Designing a minibinder against a bacterial enamine/imine deaminase

An isoleucine on a strand near the N terminus marked the center of this site on the target, a bacterial enamine/imine deaminase. The starting design, a 90-residue minibinder, paired its third strand with the target's strand and laid its first helix over that isoleucine. All structures and binding changes here came from computation, not experiment.

Target sequence: MTRIAYDSNDVIASGPYSNAIDAGNLVYFSGQTAMNSEGGKALIGDISKQTEQCFRNLLAILSAAGLNESNVVKVNVYLTDMNNFSAMNEVYKTYFSSPYPARTCIAVLGLPLGAEVEIEMIANKDH

Starting binder: ETYTVDDDGNITITRRFRNENGKLVRARLRIAPSDPLDEVVDGARRFYAVSGWTLVSVDVDPDGRVRFVFRSADGDEEKVIELDLPRFRQ

Backbone model:
């Protein structure tokens, strides 16, 4: 299978992964935390701003792929504490309109670099 | 843009361009040696379409060279891409 990878200057990618892989009709996005951007460590403790930065990172990579939020069909949200769900969700709901992408939201034992929110997406390139 | 081939025969084409928001972005197309021609053609078509290029023709010569011709969105420019894909030699 051929594959296409997308990157944006606004998002730090510093490991053995691509920020986005186009595998045909679907594009898979690496999970994003606020730590994938400059100044993200200053957001520790602020769930709303970390969530917003996750979306800003993902939207930059979507744009690099020629896509936007209306192409998103699945979102996974990872929290280090489910008590942060409400703060995350208030930001989350500003980025999508009905019909919403499918979503999974779970609590995990930890995220890279002390992040408290990580978000990943799958997008469909259909017009 | 750049063209590389790794030790396993994977071809990578790398393009850098500014998107609709003025941001500098990078796109990379990877073609594995086992990829069938229809996947290679579809991948190349999608890869260049991101920045407005339309695939016009594909030719495979007896030596396994695949030649792609693209036209710009305004129709004023042509881009030719040639890939050496030995598995398609006749």
């Amino acid at each position: 299978m051929t594959r296409i990878a997308y990157d944006s200057n606004d998002v730090i990618a510093s490991g053995p992964y691509s920020n986005a892989i186009d595998a045909g009709n679907l594009v898979y996005f690496s999970g994003q935390t606020a730590m994938n951007s400059e100044g993200g460590k200053a957001l520790i403790g602020d769930i709303s701003k970390q969530t917003e930065q996750c979306f800003r990172n993902l939207l930059a990579i979507l744009s690099a792929a020629g896509l936007n939020e209306s192409n998103v069909v699945k979102v996974n949200v990872y929290l280090t504490d489910m008590n942060n769900f409400s703060a995350m969700n208030e930001v989350y709901k500003t980025y999508f309109s009905s019909p919403y992408p499918a979503r999974t939201c779970i609590a995990v034992l930890g995220l890279p670099l002390g992040a408290e929110v990580e978000i990943e997406m799958i997008a469909n390139k259909d017009h | 843009e750049t063209y590389t081939v790794d030790d396993d025969g994977n071809i990578t084409i790398t393009r850098r361009f500014r998107n609709e928001n003025g941001k500098l972005v990078r796109a990379r197309l990877r073609i594995a040696p086992s990829d069938p021609l229809d996947e290679v053609v579809d991948g190349a078509r999608r890869f260049y379409a991101v920045s407005g290029w339309t695939l016009v023709s594909v030719d495979v010569d007896p030596d396994g060279r695949v030649r792609f011709v693209f036209r710009s969105a305004d129709g004023d420019e042509e881009k030719v891409i040639e890939l050496d894909l030995p598995r398609f030699r006749q």

Binder Leu24, Arg26, Arg28 and Arg30 made backbone hydrogen bonds to target Asn9, Asp7, Ala5 and Arg3, respectively. Binder Leu29, Arg46 and Phe47 surrounded the isoleucine, target Ile4.

The complex bearing the first variant, A27E+R28W+I31A, was predicted to be far looser than the starting one. Binder Ala27 had rested on target Tyr6, binder Arg28 had formed a salt bridge with target Asp7, and binder Ile31 had grazed target Thr2. The variant could not be placed reliably. Pressing a carboxylate against an aromatic ring may have been costly, but the substitutions were not separated.

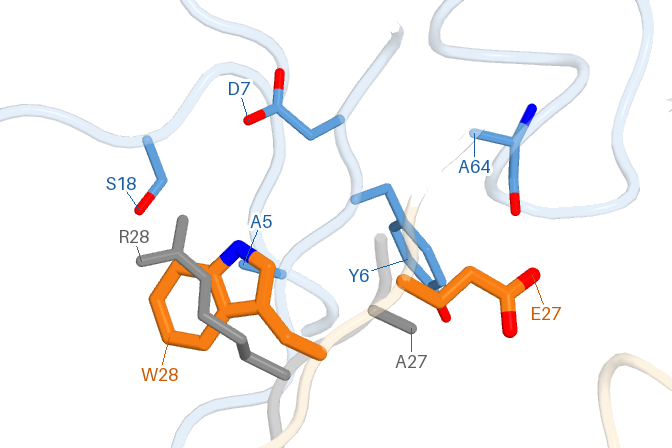
R28W and A27E near target Ala5, Tyr6 and Asp7, with old side chains gray, new ones orange and target residues blue. Each close-up shows one of several predicted models, with close polar atoms joined by dashes; a bond that most other predictions lack is treated as absent in the text.

Predicted binding after L29Y was worse than that of the running best. The tyrosine kept the leucine's contact with target Ile4 and also reached target Thr2, but binder Asp35 lost its hydrogen bonds to the backbone of target Met1 and Thr2. The larger ring probably displaced the target's N terminus.

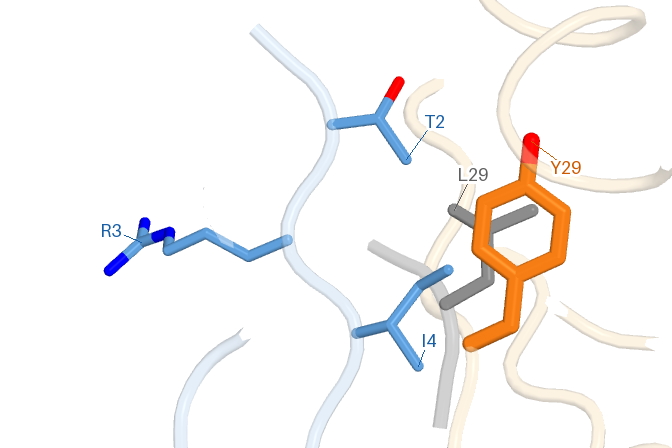
L29Y beside target Thr2, Arg3 and Ile4.

With R28Q+E39D+R46P, the modelled complex seemed far more loosely bound. Binder Glu39 had only skimmed the target's N terminus, but binder Arg28 had paired with target Asp7, and binder Arg46 had lain against target Ile4 and Gly24 while pairing with target Asp22. No dependable arrangement emerged. Proline lacks arginine's reach and charge, and may also have distorted the helix.

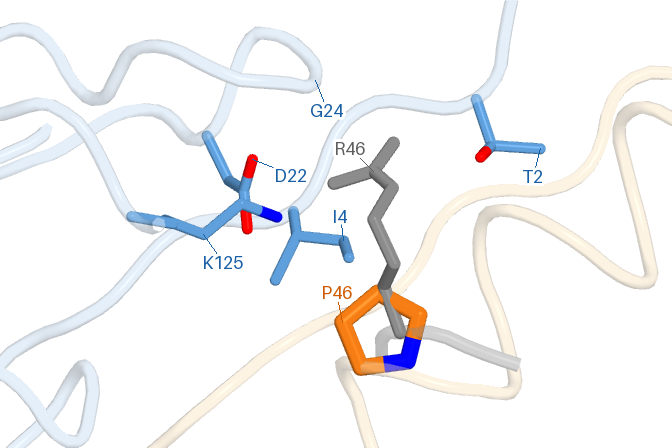
R46P with target Ile4, Asp22, Gly24 and Lys125.

If I had to sum up the prediction for L29I+R30Q+D35N in a word, it'd be worse. The variant removed binder Arg30's positive charge from beside target Arg3, but also reshaped the side chain on target Ile4 and neutralized the aspartate holding target Met1 and Thr2. Its position on the target was uncertain, so I could not assign blame.

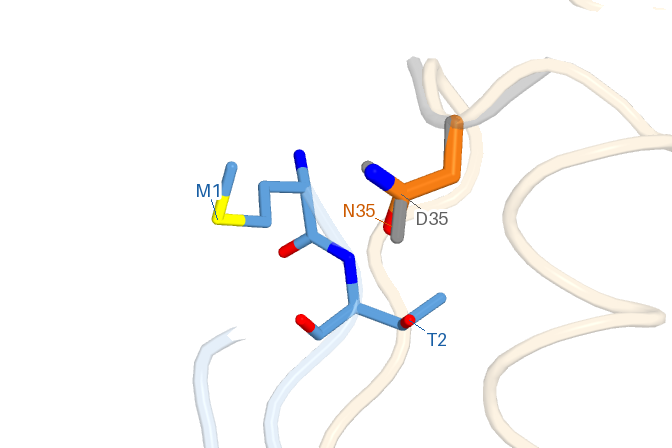
D35N near target Met1 and Thr2, with the variant overlaid on the earlier design's pose.

The complex bearing R30Q+E39L+R46D was computed to be much looser than the running best's. No trustworthy structure showed why. Binder Arg30 had sat by target Arg3 and binder Glu39 had been peripheral, so my main suspect was position 46, where the salt bridge partner of target Asp22 became an acid itself.

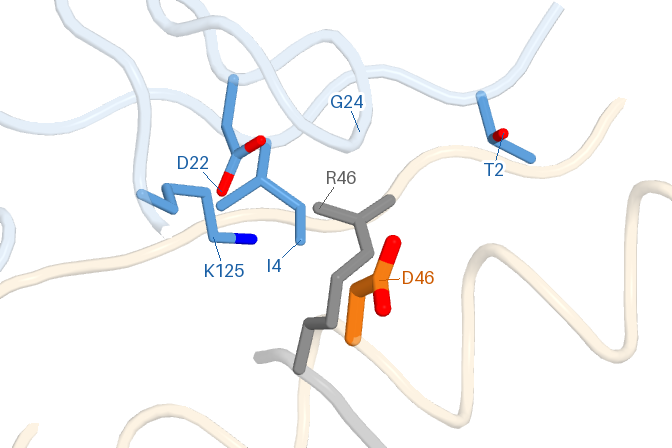
R46D with target Ile4, Asp22 and Lys125.

Binding after V25K+L29V+F47A was predicted to be far worse than that of the running best. Binder Val25 had touched target Ala64, while binder Leu29 and Phe47 had covered target Ile4. The variant found no convincing placement. Shrinking that cover while putting a charge on a nonpolar patch plausibly cost too much hydrophobic contact.

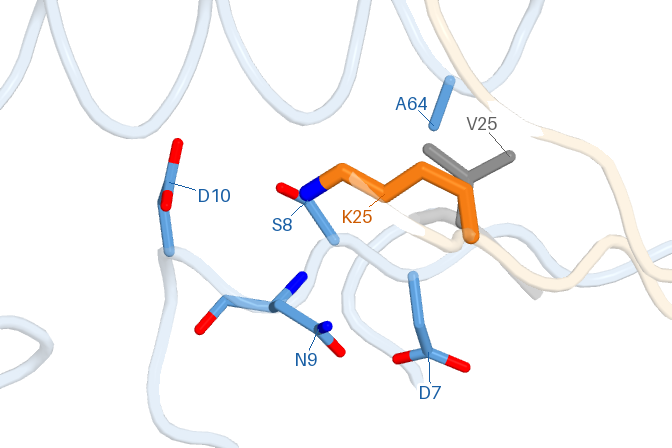
V25K near target Ser8, Asp10 and Ala64, superimposed on the earlier design's pose.

With R46E alone, the computed complex seemed more loosely bound. The new contacts could not be established, but this isolated the arginine that had lain on target Ile4 and paired with target Asp22. Reversing its charge apparently did more harm than relief from the nearby target Lys125 could repay.

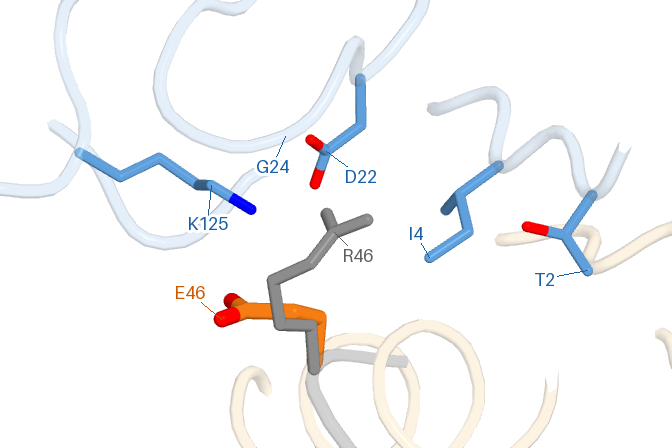
R46E among target Ile4, Asp22 and Lys125.

In a word, the prediction for N19K+L29F+R30E was worse. Binder Asn19 had hydrogen-bonded to target Ser63, binder Leu29 had sat on target Ile4, and binder Arg30 had neighbored target Arg3. Glutamate might have suited that last spot, and phenylalanine might have crowded position 29, but without a reliable structure both remained guesses.

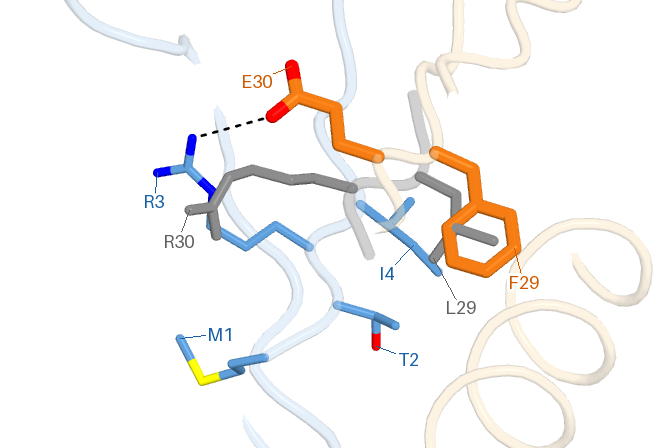
R30E and L29F alongside target Thr2, Arg3 and Ile4.

The complex bearing A32E was predicted to be tighter than with the running best. The alanine, in a binder loop, had made no lasting contact. Glutamate reached the backbone of target Met1 with a hydrogen bond and formed a salt bridge with target Arg3, probably securing that end of the paired strands. This variant became the running best.

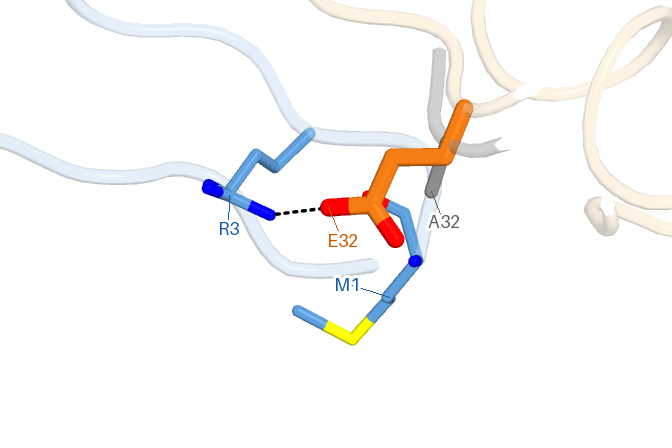
A32E with target Met1 and Arg3.

Computed binding after G43V was worse than that of the new running best. The glycine, in the binder's helix, had lightly touched target Thr2 and Ile4. Valine pressed on target Thr2 and some packing appeared elsewhere, but binder Asn21 lost its hydrogen bond to target Ser63 and binder Arg28 its packing on target Ala5. I inferred that the added bulk shifted the binder.

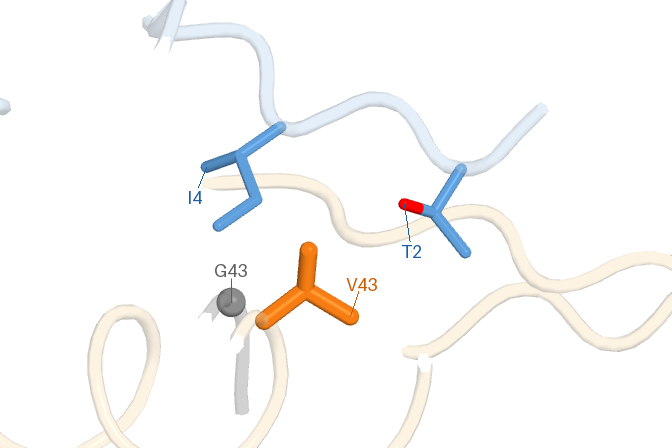
G43V next to target Thr2 and Ile4.

With N21Y+L29Y+V40S, the modelled complex seemed much more loosely bound. Binder Tyr21 gave up the asparagine's hydrogen bond to target Ser63, binder Tyr29 again spread onto target Thr2, and position 40 stayed marginal. Binder Glu32 also lost its salt bridge to target Arg3, consistent with a ring at 29 disturbing the target's N terminus.

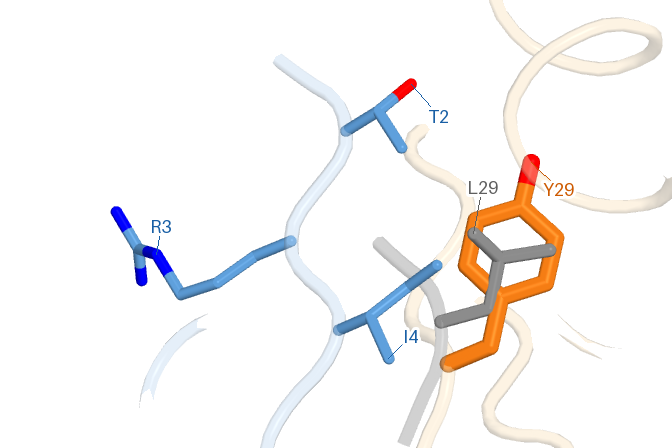
L29Y against target Thr2, Arg3 and Ile4.

My word for the prediction on R46E, now tried alongside Glu32, would be worse, and by a wide margin. The glutamate paired with target Lys125 but sat near the like charge of target Asp22, and it lacked the arginine's packing on target Ile4 and hydrogen bond to the target Gly24 backbone. Binder Glu32's salt bridge to target Arg3 went too. The new ion pair apparently could not replace all that.

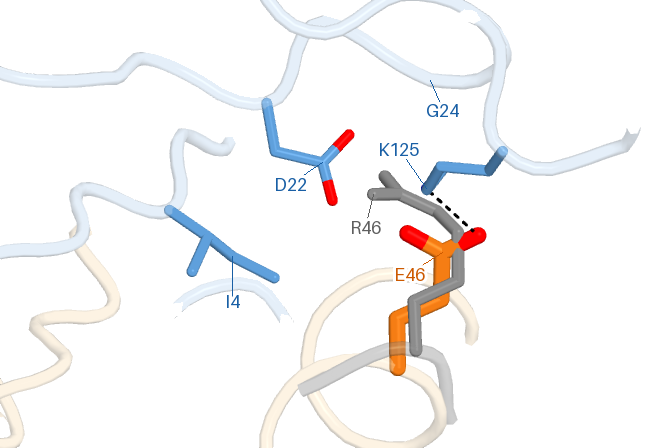
R46E with target Ile4, Asp22, Gly24 and Lys125.

The complex bearing A27P+R28H+E32P was predicted to be far looser than the running best's. Binder Pro27 still touched target Tyr6, binder His28 kept the backbone bond to target Ala5, and binder Pro32 rested on target Met1. However, salt bridges to target Arg3, Asp7 and Asp10 vanished, as did hydrogen bonds to target Ser63. A mid-strand proline, with its restricted backbone and missing amide hydrogen, may have warped the binder's sheet.

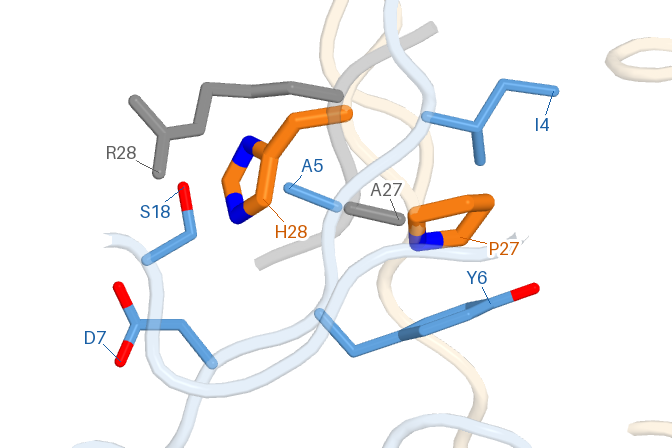
R28H and A27P across from target Ala5, Tyr6 and Asp7.

Predicted binding after N19Y+R30Y+E32P was better than that of the running best. Binder Tyr19 traded a hydrogen bond to target Ser63 for packing on target Ala60 and Ser63. Binder Tyr30 kept the backbone bond to target Arg3 without the repelling charge, and binder Pro32 leaned on target Met1 in place of the glutamate's polar contacts. Binder Val25 also gained contact with target Ser8 and Ala60. Broader packing and less repulsion could explain the gain, though no substitution was isolated. All three were carried forward.

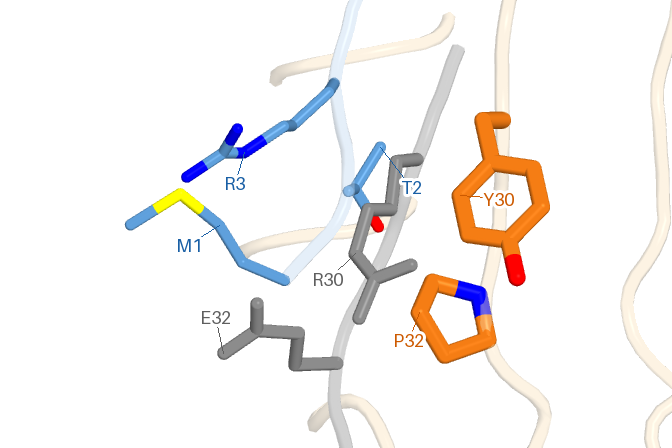
R30Y and E32P beside target Met1, Thr2 and Arg3.

With L29S+V40M+R46L, the computed complex seemed far more loosely bound. Binder Val40 had hardly reached target Thr2, but binder Leu29 and Arg46 had both covered target Ile4. No clear binding mode remained. Serine was probably too small and polar for that job, and leucine could not pair with target Asp22.

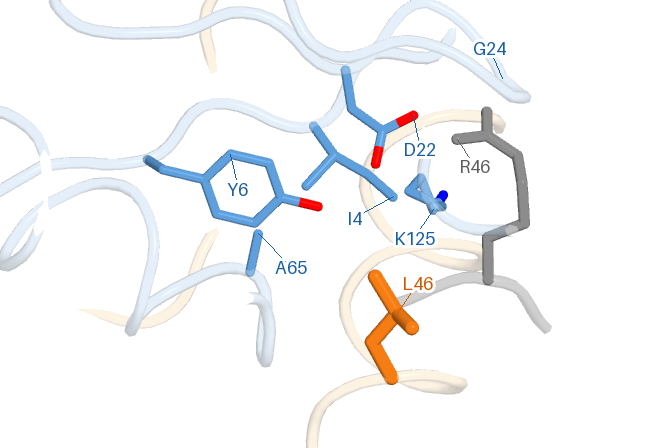
R46L near target Ile4, Asp22 and Gly24, with the variant placed on the earlier design's pose.

If I had to sum up the predicted effect of D76S in a word, it'd be neutral. Neither aspartate nor serine in this binder loop made steady contact with the target, and the substitution was not kept.

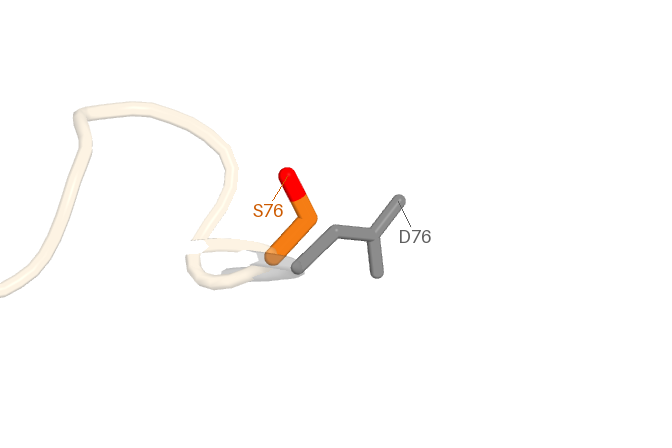
D76S, with no target residue near enough to draw.

The complex bearing A27L+R28H+P32A was expected to be much looser than the running best's. The replaced residues had contacted target Tyr6, Asp7 and Met1, respectively, and the variant had no credible placement. Leucine may have been too large for the space alanine filled against target Tyr6, although the other substitutions could have contributed.

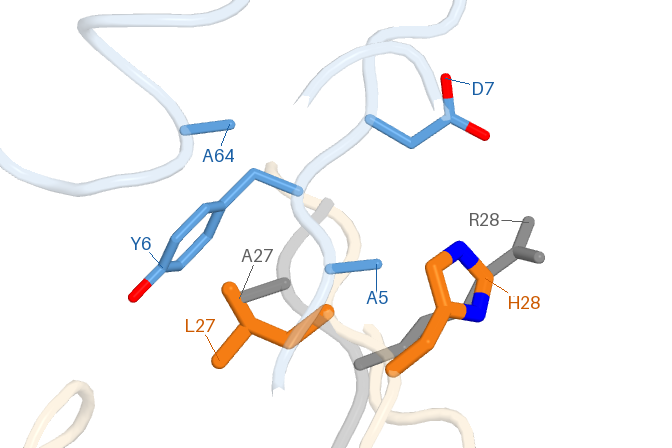
R28H and A27L near target Ala5, Tyr6 and Asp7.

Modelled binding after R28T+P32E+I81V was better than that of the running best. Binder Thr28 kept the backbone bond to target Ala5 without the salt bridge to target Asp7, so that bridge appeared dispensable. Binder Glu32 regained its hydrogen bond to the target Met1 backbone, while binder Val81 stayed off the interface. Binder Asp35 and Glu39 also gained contacts at the target's N terminus. Those contacts and threonine's preference for strands were both plausible contributors. This variant became the running best.

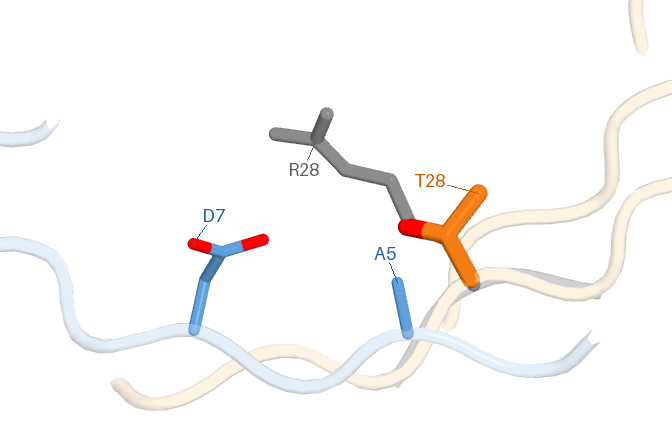
R28T with target Ala5 and Asp7.

With L24N, the predicted complex seemed far more loosely bound. Asparagine kept the leucine's backbone bond and packing with target Asn9, so the local contacts did not explain the drop. Farther off, binder Glu32 gained a salt bridge to target Arg3, but binder Tyr19 and Val25 left target Ala60 and binder Lys23 left target Asp10. Asparagine, a poor strand former, may have unsettled this end of the sheet.

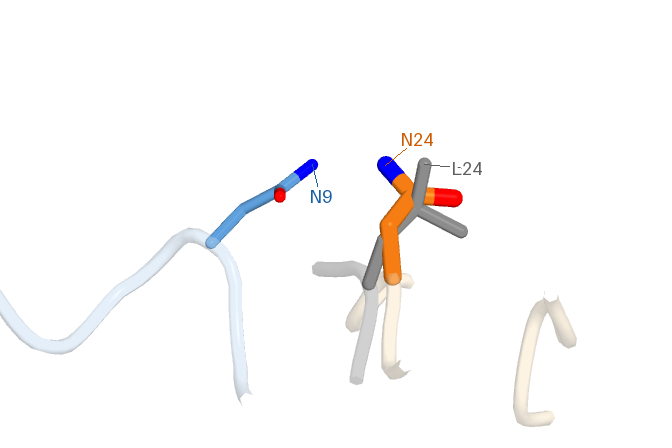
L24N beside target Asn9.

The best design overall therefore carried N19Y+R28T+R30Y+A32E+I81V. It was predicted to bind far better than the start, with a confidently modelled interface.

Final binder: ETYTVDDDGNITITRRFRYENGKLVRATLYIEPSDPLDEVVDGARRFYAVSGWTLVSVDVDPDGRVRFVFRSADGDEEKVVELDLPRFRQ

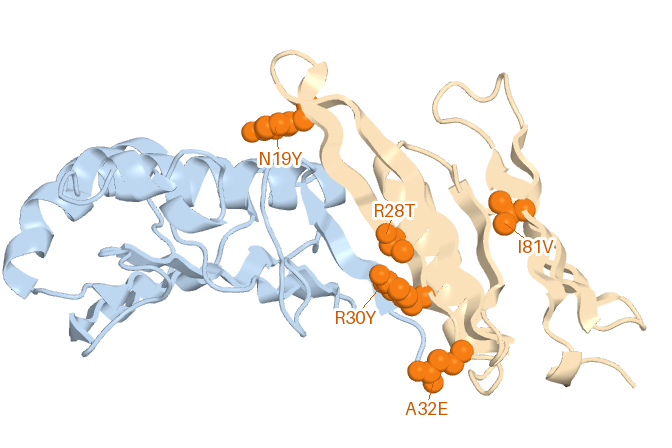
The whole final complex, with the target pale blue, the binder pale orange and side chains that differ from the start as orange spheres.

For this target, the predictions favored a regular binder strand from 24 to 30, paired by its backbone with target Arg3 through Asn9. Along it, the best design had leucine at 24, valine at 25, Arg26 paired with target Asp7, and a small Ala27 against target Tyr6. Target Ile4 was best covered by binder Leu29, Phe47 and Arg46, the last also supplying a positive partner for target Asp22. Glutamate at binder position 32 helped on its own, joining binder Asp35 at the target's N terminus. An aromatic at 19 against the target helix, threonine at 28 and an uncharged residue at 30 were favored only as parts of combinations.

The clearest things the predictions disfavored in the binder were an acid at 46, tyrosine at 29, valine's bulk at 43 and asparagine at 24. Combined variants also argued, less directly, against proline within the pairing strand or the helix, larger residues at 27, and thinning the nonpolar cover over target Ile4.